Designing a minibinder against an Aeromonas RelE/ParE family toxin

The surface this binder covers is made of helices, a neighbouring strand and nearby loops, with nonpolar side chains set among charged and polar ones. It belongs to a RelE/ParE family toxin from a type II toxin-antitoxin system of Aeromonas.

Target sequence: MSNLKIETANNQVVKCLRDLPEWVGQQFMVELESIASGHQPSMEIEHLTSVGKGVIELKINGRPAYRCVYTTKIEGKIVILHAFKKTKNGPDVHNCDVAKQRLKNL

Starting design, a 93-residue minibinder: SLEEKYRRKLEEFLQVMRDLGFSEEDTQKARRLTEDFVKEAIGDSEEEIFKKILEALEKIGEIFKKKPEARLKVGRAFFKALSAAWEWLMSLQ

Backbone model:
């Protein structure tokens, strides 16, 4: 059983993850390692088809809520595109656009 | 100190492994993996440290596969140790 390799799309994603509270980053990274090892997500997810095929959002709900967006577009890899604190109810056009641009640059 | 926090978190992680029935051999492999990451990351930029954290997560996953039912619990303890290590390494800049 081969593990997927976890990567970030660029160095700005590293900063995005670091800017999250420690417990938030912990939850996302442990979840991503588990998924990379072949397990089903344990968090709520959403398929972000507007961003692209194979783009998935991990959700930590609450006030505030947090999101982590990754793609399986590249064979053998999980590529983290974005991570952020949810600041608005409803559609998050800005954060989806950020993820979409990073996806295009892969 | 941040070094003391890191060392405490590392020992807590290894104890979680023992409590969940990982062998002493695998526990010591996990210790070596973690200590090697810290040693190699001294002086690295934030981005280089994070890349090494991702590599450490990949490598530790092979050990965690031996007890997949425990993976989230040991993974959380491992990441707490890596996060403490990251905080300490950044303070050395």
């Amino acid at each position: 059983m081969s593990n997927l390799k976890i990567e970030t799309a660029n160095n700005q994603v590293v900063k995005c993850l670091r800017d999250l509270p420690e417990w938030v980053g912990q939850q996302f990274m442990v979840e991503l390692e588990s998924i990379a090892s072949g397990h089903q997500p344990s968090m709520e997810i959403e398929h972000l088809t507007s961003v692209g095929k194979g783009v998935i959002e991990l959700k930590i709900n609450g006030r505030p809520a947090y999101r982590c967006v990754y793609t399986t577009k590249i064979e053998g890899k999980i590529v983290i595109l974005h991570a952020f604190k949810k600041t608005k109810n409803g559609p998050d056009v800005h954060n989806c656009d950020v993820a979409k641009q990073r996806l295009k640059n892969l | 100190s941040l070094e003391e926090k890191y060392r405490r978190k590392l020992e807590e992680f290894l104890q979680v492994m023992r409590d969940l029935g990982f062998s002493e051999e695998d526990t010591q492999k996990a210790r070596r993996l973690t200590e090697d990451f810290v040693k190699e990351a001294i002086g690295d930029s934030e981005e280089e440290i994070f890349k090494k954290i991702l590599e450490a997560l990949e490598k530790i996953g092979e050990i965690f596969k031996k007890k997949p039912e425990a993976r989230l619990k040991v993974g959380r303890a491992f990441f707490k140790a890596l996060s403490a290590a990251w905080e300490w390494l950044m303070s050395l800049q």

All structures and binding effects described here are predicted by computer, and none has been measured in a laboratory.

The binder meets the target with its third and fourth helices. Helix 3 reaches from target K15 and R18 across the strand to N3, while helix 4 follows the target from R18 past Q26 to H39. Each design adds mutations to the current lead, meaning the best design so far.

What do G61A and S83Y do together? Binder G61, in helix 3, only grazes target E33, and S83, in helix 4, rests against target E22. The pair is predicted to strengthen binding greatly, and this design becomes the current lead. A61 now sits against E33 and Y83 keeps the E22 contact, although binder L54 loses touch with target E7. Both larger side chains may fill spare room, and alanine also favours a helix, but their contributions cannot be separated.

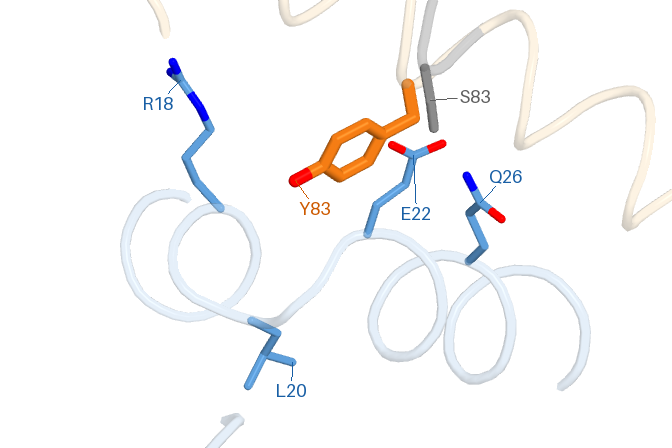
S83Y is shown near target R18, L20, E22 and Q26, with the old side chain gray, the new one orange and target residues blue. Here and below, any dashes link polar atoms that lie close in one sampled model; the text follows the consensus of the predictions, so the two can differ.

How does the binder respond to L57H, E62T and W86Q? Its L57 lies against target E33, E62 hydrogen-bonds to target N3, and W86 covers target V14 and R18. The combination is predicted to be very damaging and is dropped. No reliable bound arrangement emerges, so there are no new contacts to inspect. Making two nonpolar contact residues more polar is a plausible cause, though no single mutation can be blamed.

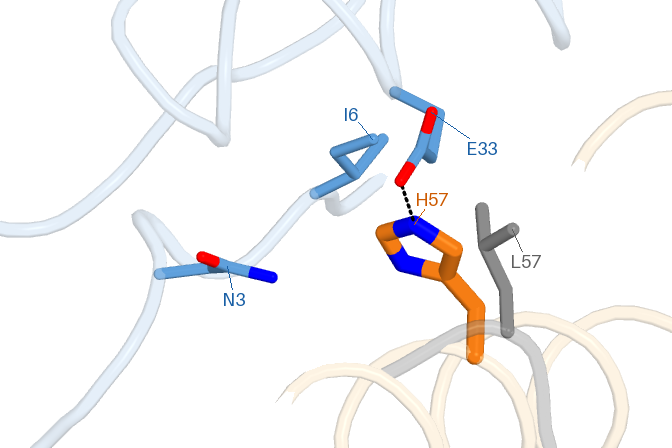
L57H is shown with target N3, I6 and E33.

What about L57K with K65L? In helix 3, L57 touches target E33 and K65 donates a hydrogen bond to target N3. This design scores far below the current lead, and its position on the target is uncertain. Lysine beside a glutamate looks attractive, but a charge in a tight interface can cost more in lost water contacts than it recovers. Leucine also cannot replace the hydrogen bond, so either mutation could be responsible.

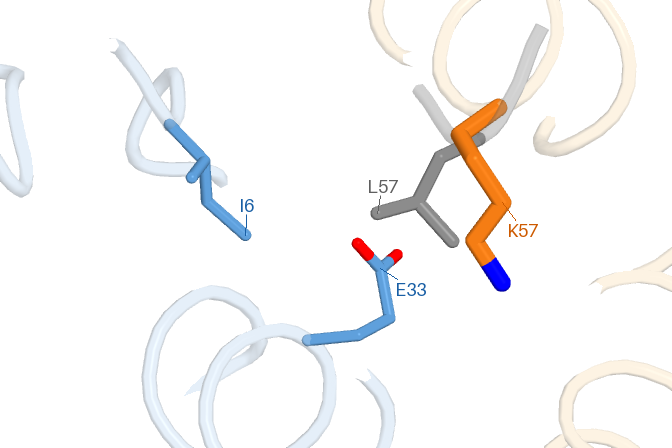
L57K appears beside target I6 and E33.

Where do R71M and F79Y, both in helix 4, take the design? R71 hydrogen-bonds to target S34 and leans on H39, while F79 lies over target Q26, M29 and V30. The pair comes out behind in the prediction and is not kept. M71 loses the hydrogen bond and hardly reaches H39, and Y79 contacts target G25, Q26 and M29. Binder A61 and M90 also lose their contacts. The missing arginine interactions seem the likelier cause, since the ring at 79 stays engaged.

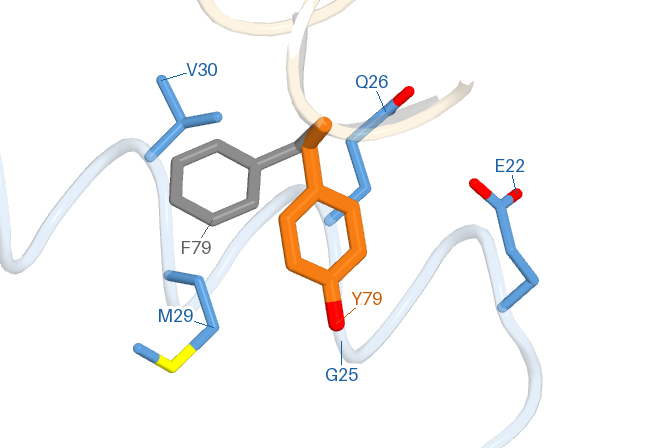
F79Y is drawn among target E22, G25, Q26, M29 and V30.

What follows from E47R and Y83M? Binder E47 touches and hydrogen-bonds to target N11, and Y83 rests on target E22. Together they are predicted to be very harmful. The binder shifts: R47 forms a salt bridge with target E33 and hydrogen bonds to N3, S37 and the L4 backbone, while M83 meets target V14 and R18. Binder A61, E62 and K65 lose their partners. The arginine's new bonds apparently fail to make up for the disturbed fit, though which mutation drives the shift is unclear.

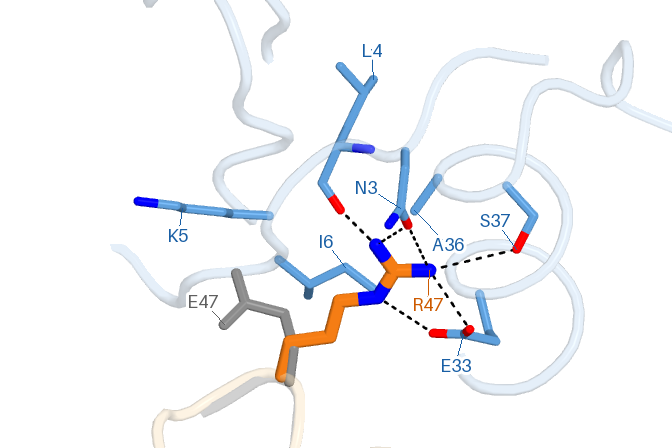
E47R is shown in superimposed binders, with target N3, L4, I6, E33 and S37.

What happens with L54D alone? L54, in helix 3, nestles against I6 on the target's strand. The mutation is predicted to weaken binding severely, and no dependable placement of the binder is found. Aspartate is short and charged, so it probably makes a poor neighbour for isoleucine and is costly to shield from water.

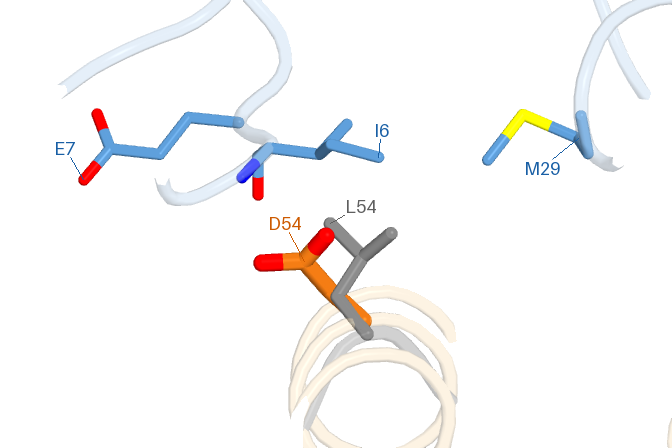
L54D is overlaid on the current lead, near target I6, E7 and M29.

How does R71M fare by itself? The binder's arginine bonds to target S34 and lies against H39. This design comes out far behind in the prediction. M71 still touches H39, but the hydrogen bond is gone, and binder A61 parts from target E33. Methionine offers a long, flexible chain without the charged tip, which suggests that the tip is what matters on this polar patch.

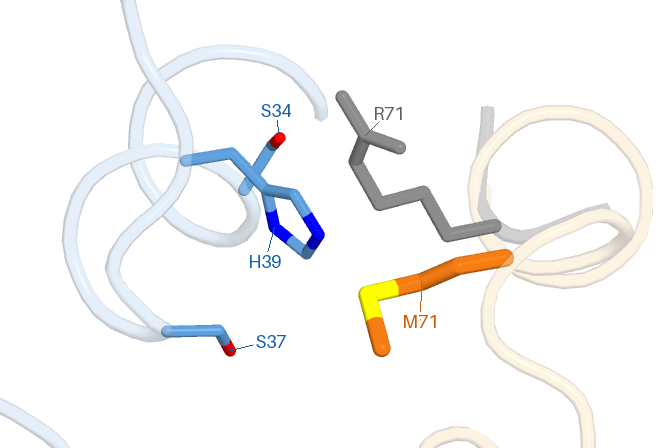
R71M is pictured with target S34, S37 and H39.

What is the effect of three tyrosines, E47Y, L54Y and R71Y? The original residues contact target N11, target I6, and target S34 and H39, respectively. The design scores far below the current lead. On the target, Y47 touches N11 and V14, Y54 touches I6 and M29 and bonds to the M29 backbone, and Y71 merely brushes E33 and S37. Binder A61, E62 and K65 all lose contacts. The bulky rings may unseat helix 3, although losing R71 could be enough by itself.

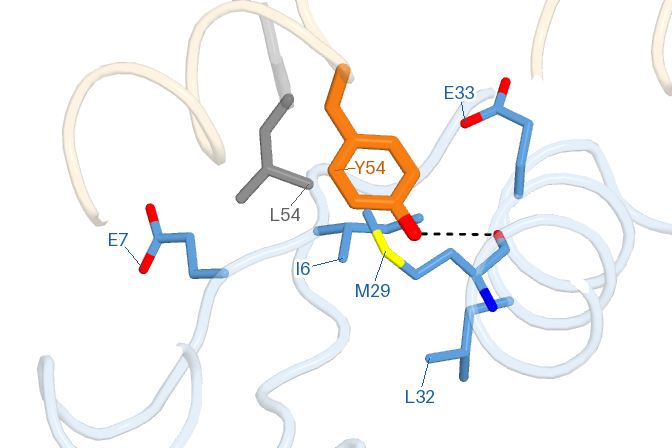
L54Y is shown among target I6, E7, M29, L32 and E33.

How do F50S, E62M and Y83F play out? Binder F50 sits among target T8, V14, L17 and M29, E62 bonds to target N3, and Y83 touches target E22. The set is predicted to be harmful, so the current lead stands. The binder adopts a different position, with S50 bonding to the backbone of target E22 and W23, F83 against target W23, I60 and Y66, and M62 without a lasting partner. Removing the F50 ring may release a nonpolar anchor, but this design does not isolate that effect.

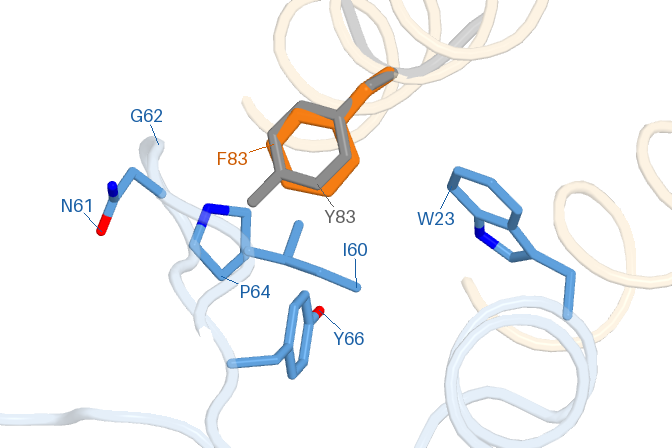
Y83F is shown in superimposed binders, with target W23, I60 and Y66.

What does L72R do? L72, in helix 4, only skims target V30, S34 and S42. The mutation is predicted to be advantageous and joins G61A and S83Y in the current lead. R72 lies along V30, forms a salt bridge with target E31, and hydrogen-bonds to S34 and S42. Arginine seems to suit this mixed patch, with its hydrocarbon stem on the valine and its charged tip among oxygen atoms. The gain comes even though binder E62 loses its bond to target N3.

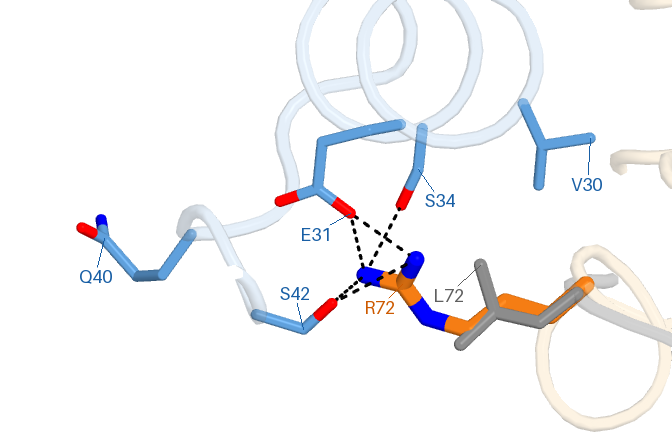
L72R is drawn with target V30, E31, S34, Q40 and S42.

Does E58N change anything? E58, in helix 3, makes only glancing contact with target K5. The mutation is predicted to be highly damaging. N58 sits loosely by target L4, K5 and I6, while binder R71 leaves target S34 and H39 for a salt bridge with E33. The negative charge may have been attracting K5 even without close contact, and the rearrangement of R71 may add to the cost.

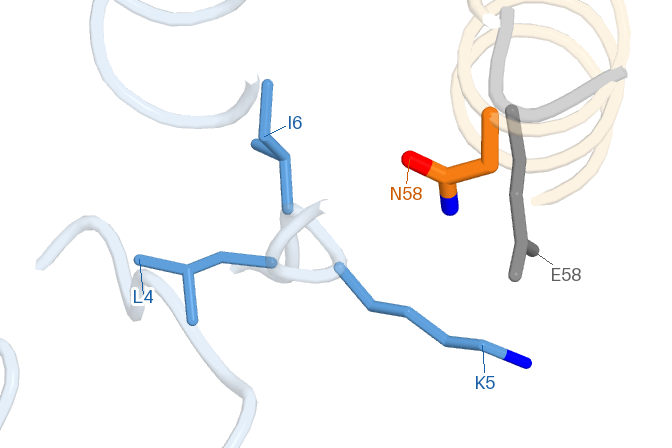
E58N appears next to target L4, K5 and I6.

What if E58N is paired with G75L? Binder E58 just reaches target K5, and G75, in helix 4, just reaches target V30. The pair scores far below the current lead. N58 makes only faint contacts, while L75 presses on target V30 and E33. Binder R76 and F79 lose V30, and binder L57 loses E33. The leucine may simply displace its neighbours, but E58N already carries a large penalty, so the effect of G75L remains uncertain.

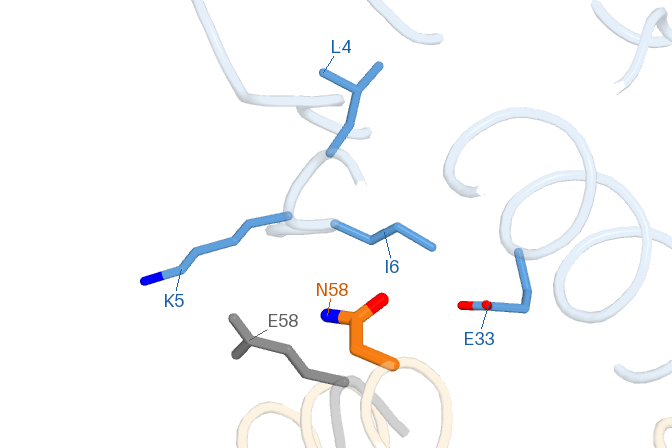
E58N is shown with target L4, K5, I6 and E33.

How does R72P compare? Binder R72 engages target V30, E31, S34 and S42. Proline is predicted to weaken binding sharply, so the arginine stays. P72 holds no consistent contact, and binder R71 trades target S34 for E33 and S37. The lost arginine interactions probably explain much of this, and proline, which lacks a backbone hydrogen-bond donor, may also distort helix 4.

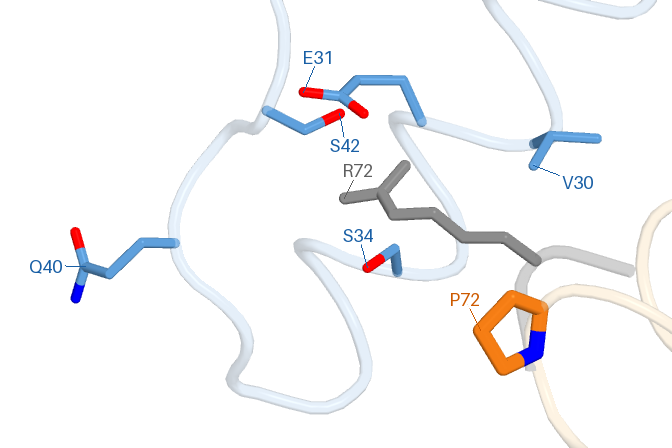
R72P is pictured near target V30, E31, S34, Q40 and S42.

What comes of R76Y? R76, in helix 4, rests against target V30. The mutation is predicted to be tolerated, scoring about level with the current lead, and is not carried forward. Y76 keeps V30 and adds target Q26, while binder Y83 loses a hydrogen bond that it makes to the target G25 backbone in the current lead. These changes may cancel, and position 76 does not appear to need a charge.

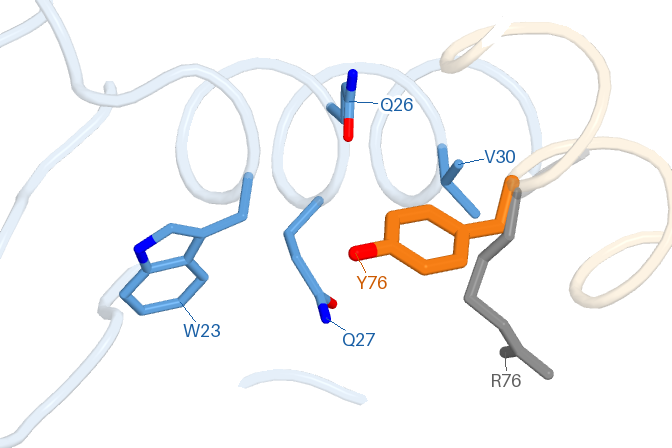
R76Y is drawn beside target W23, Q26, Q27 and V30.

How do L57G, R76L and F79Y act together? Binder L57 touches target E33, R76 touches target V30, and F79 spans target Q26, M29 and V30. The design comes out ahead in the prediction and becomes the current lead. G57 scarcely reaches E33, while L76 and Y79 keep their predecessors' partners. Elsewhere, binder L54 gains target M29, E58 forms a salt bridge with target K5, and K80 meets target Q26. Less bulk at 57 may let the helices settle more snugly, which would fit the poor results with histidine and lysine there, but none of the three mutations can take sole credit.

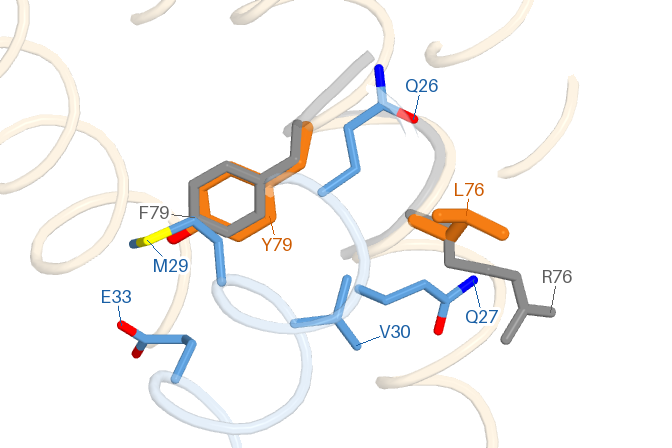
F79Y and R76L are shown with target Q26, Q27, M29, V30 and E33.

What does E47R do on its own? Binder E47 now touches target N11 and V14 and forms a salt bridge with K15. The charge reversal is predicted to be harmless but brings no clear gain, so E47 stays. R47 retains only N11, and binder L54 loses target M29. The contacts do not explain why these losses cost so little. The result points toward Y83M as the problem in the earlier pairing, although the surrounding sequence has since changed.

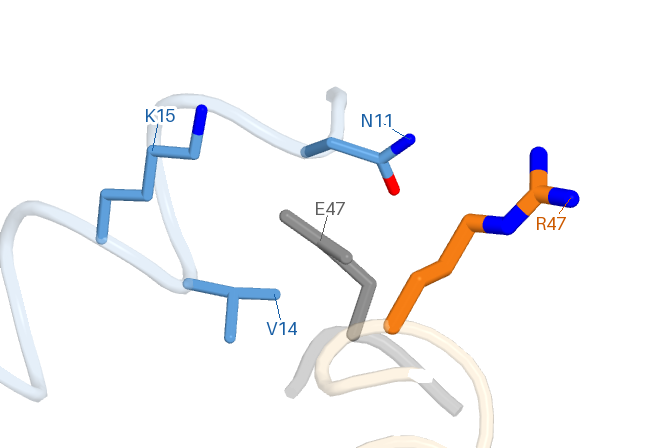
E47R appears with target N11, V14 and K15.

The best design overall carries L57G, G61A, L72R, R76L, F79Y and S83Y. It scores far above the starting design, and its interface is predicted with confidence.

Final sequence: SLEEKYRRKLEEFLQVMRDLGFSEEDTQKARRLTEDFVKEAIGDSEEEIFKKILEAGEKIAEIFKKKPEARRKVGLAFYKALYAAWEWLMSLQ

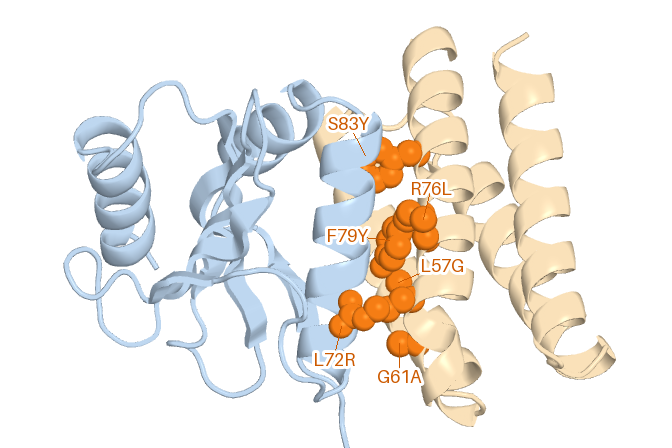
The whole final complex is shown with the target pale blue, the binder pale orange and the side chains that differ from the start as orange spheres.

Against this target, the predictions favour a nonpolar and aromatic centre. Binder F50 and L54 cover the patch around target I6, V14, L17 and M29, while Y79 and Y83 lie along the target helix from E22 to V30, and W86 covers target V14 and R18. Small residues at binder 57 and 61 appear to suit the space facing target E33, though neither was tested alone. Binder positions 47 and 76 accept more than one kind of side chain.

Around that centre, the predictions favour long, charged side chains with matching partners. The clearest evidence is for arginine at 71, facing target S34 and H39, arginine at 72, facing target E31, S34 and S42, and glutamate at 58, facing target K5. Binder E46 also pairs with target K15 and R18, and K65 with target N3. The predictions argue against putting an acidic residue at 54, removing the charge at 58 or 71, or placing proline at 72. Less directly, they discourage removing the rings at 50, 83 and 86, or adding bulk that gains local contacts at the expense of established ones.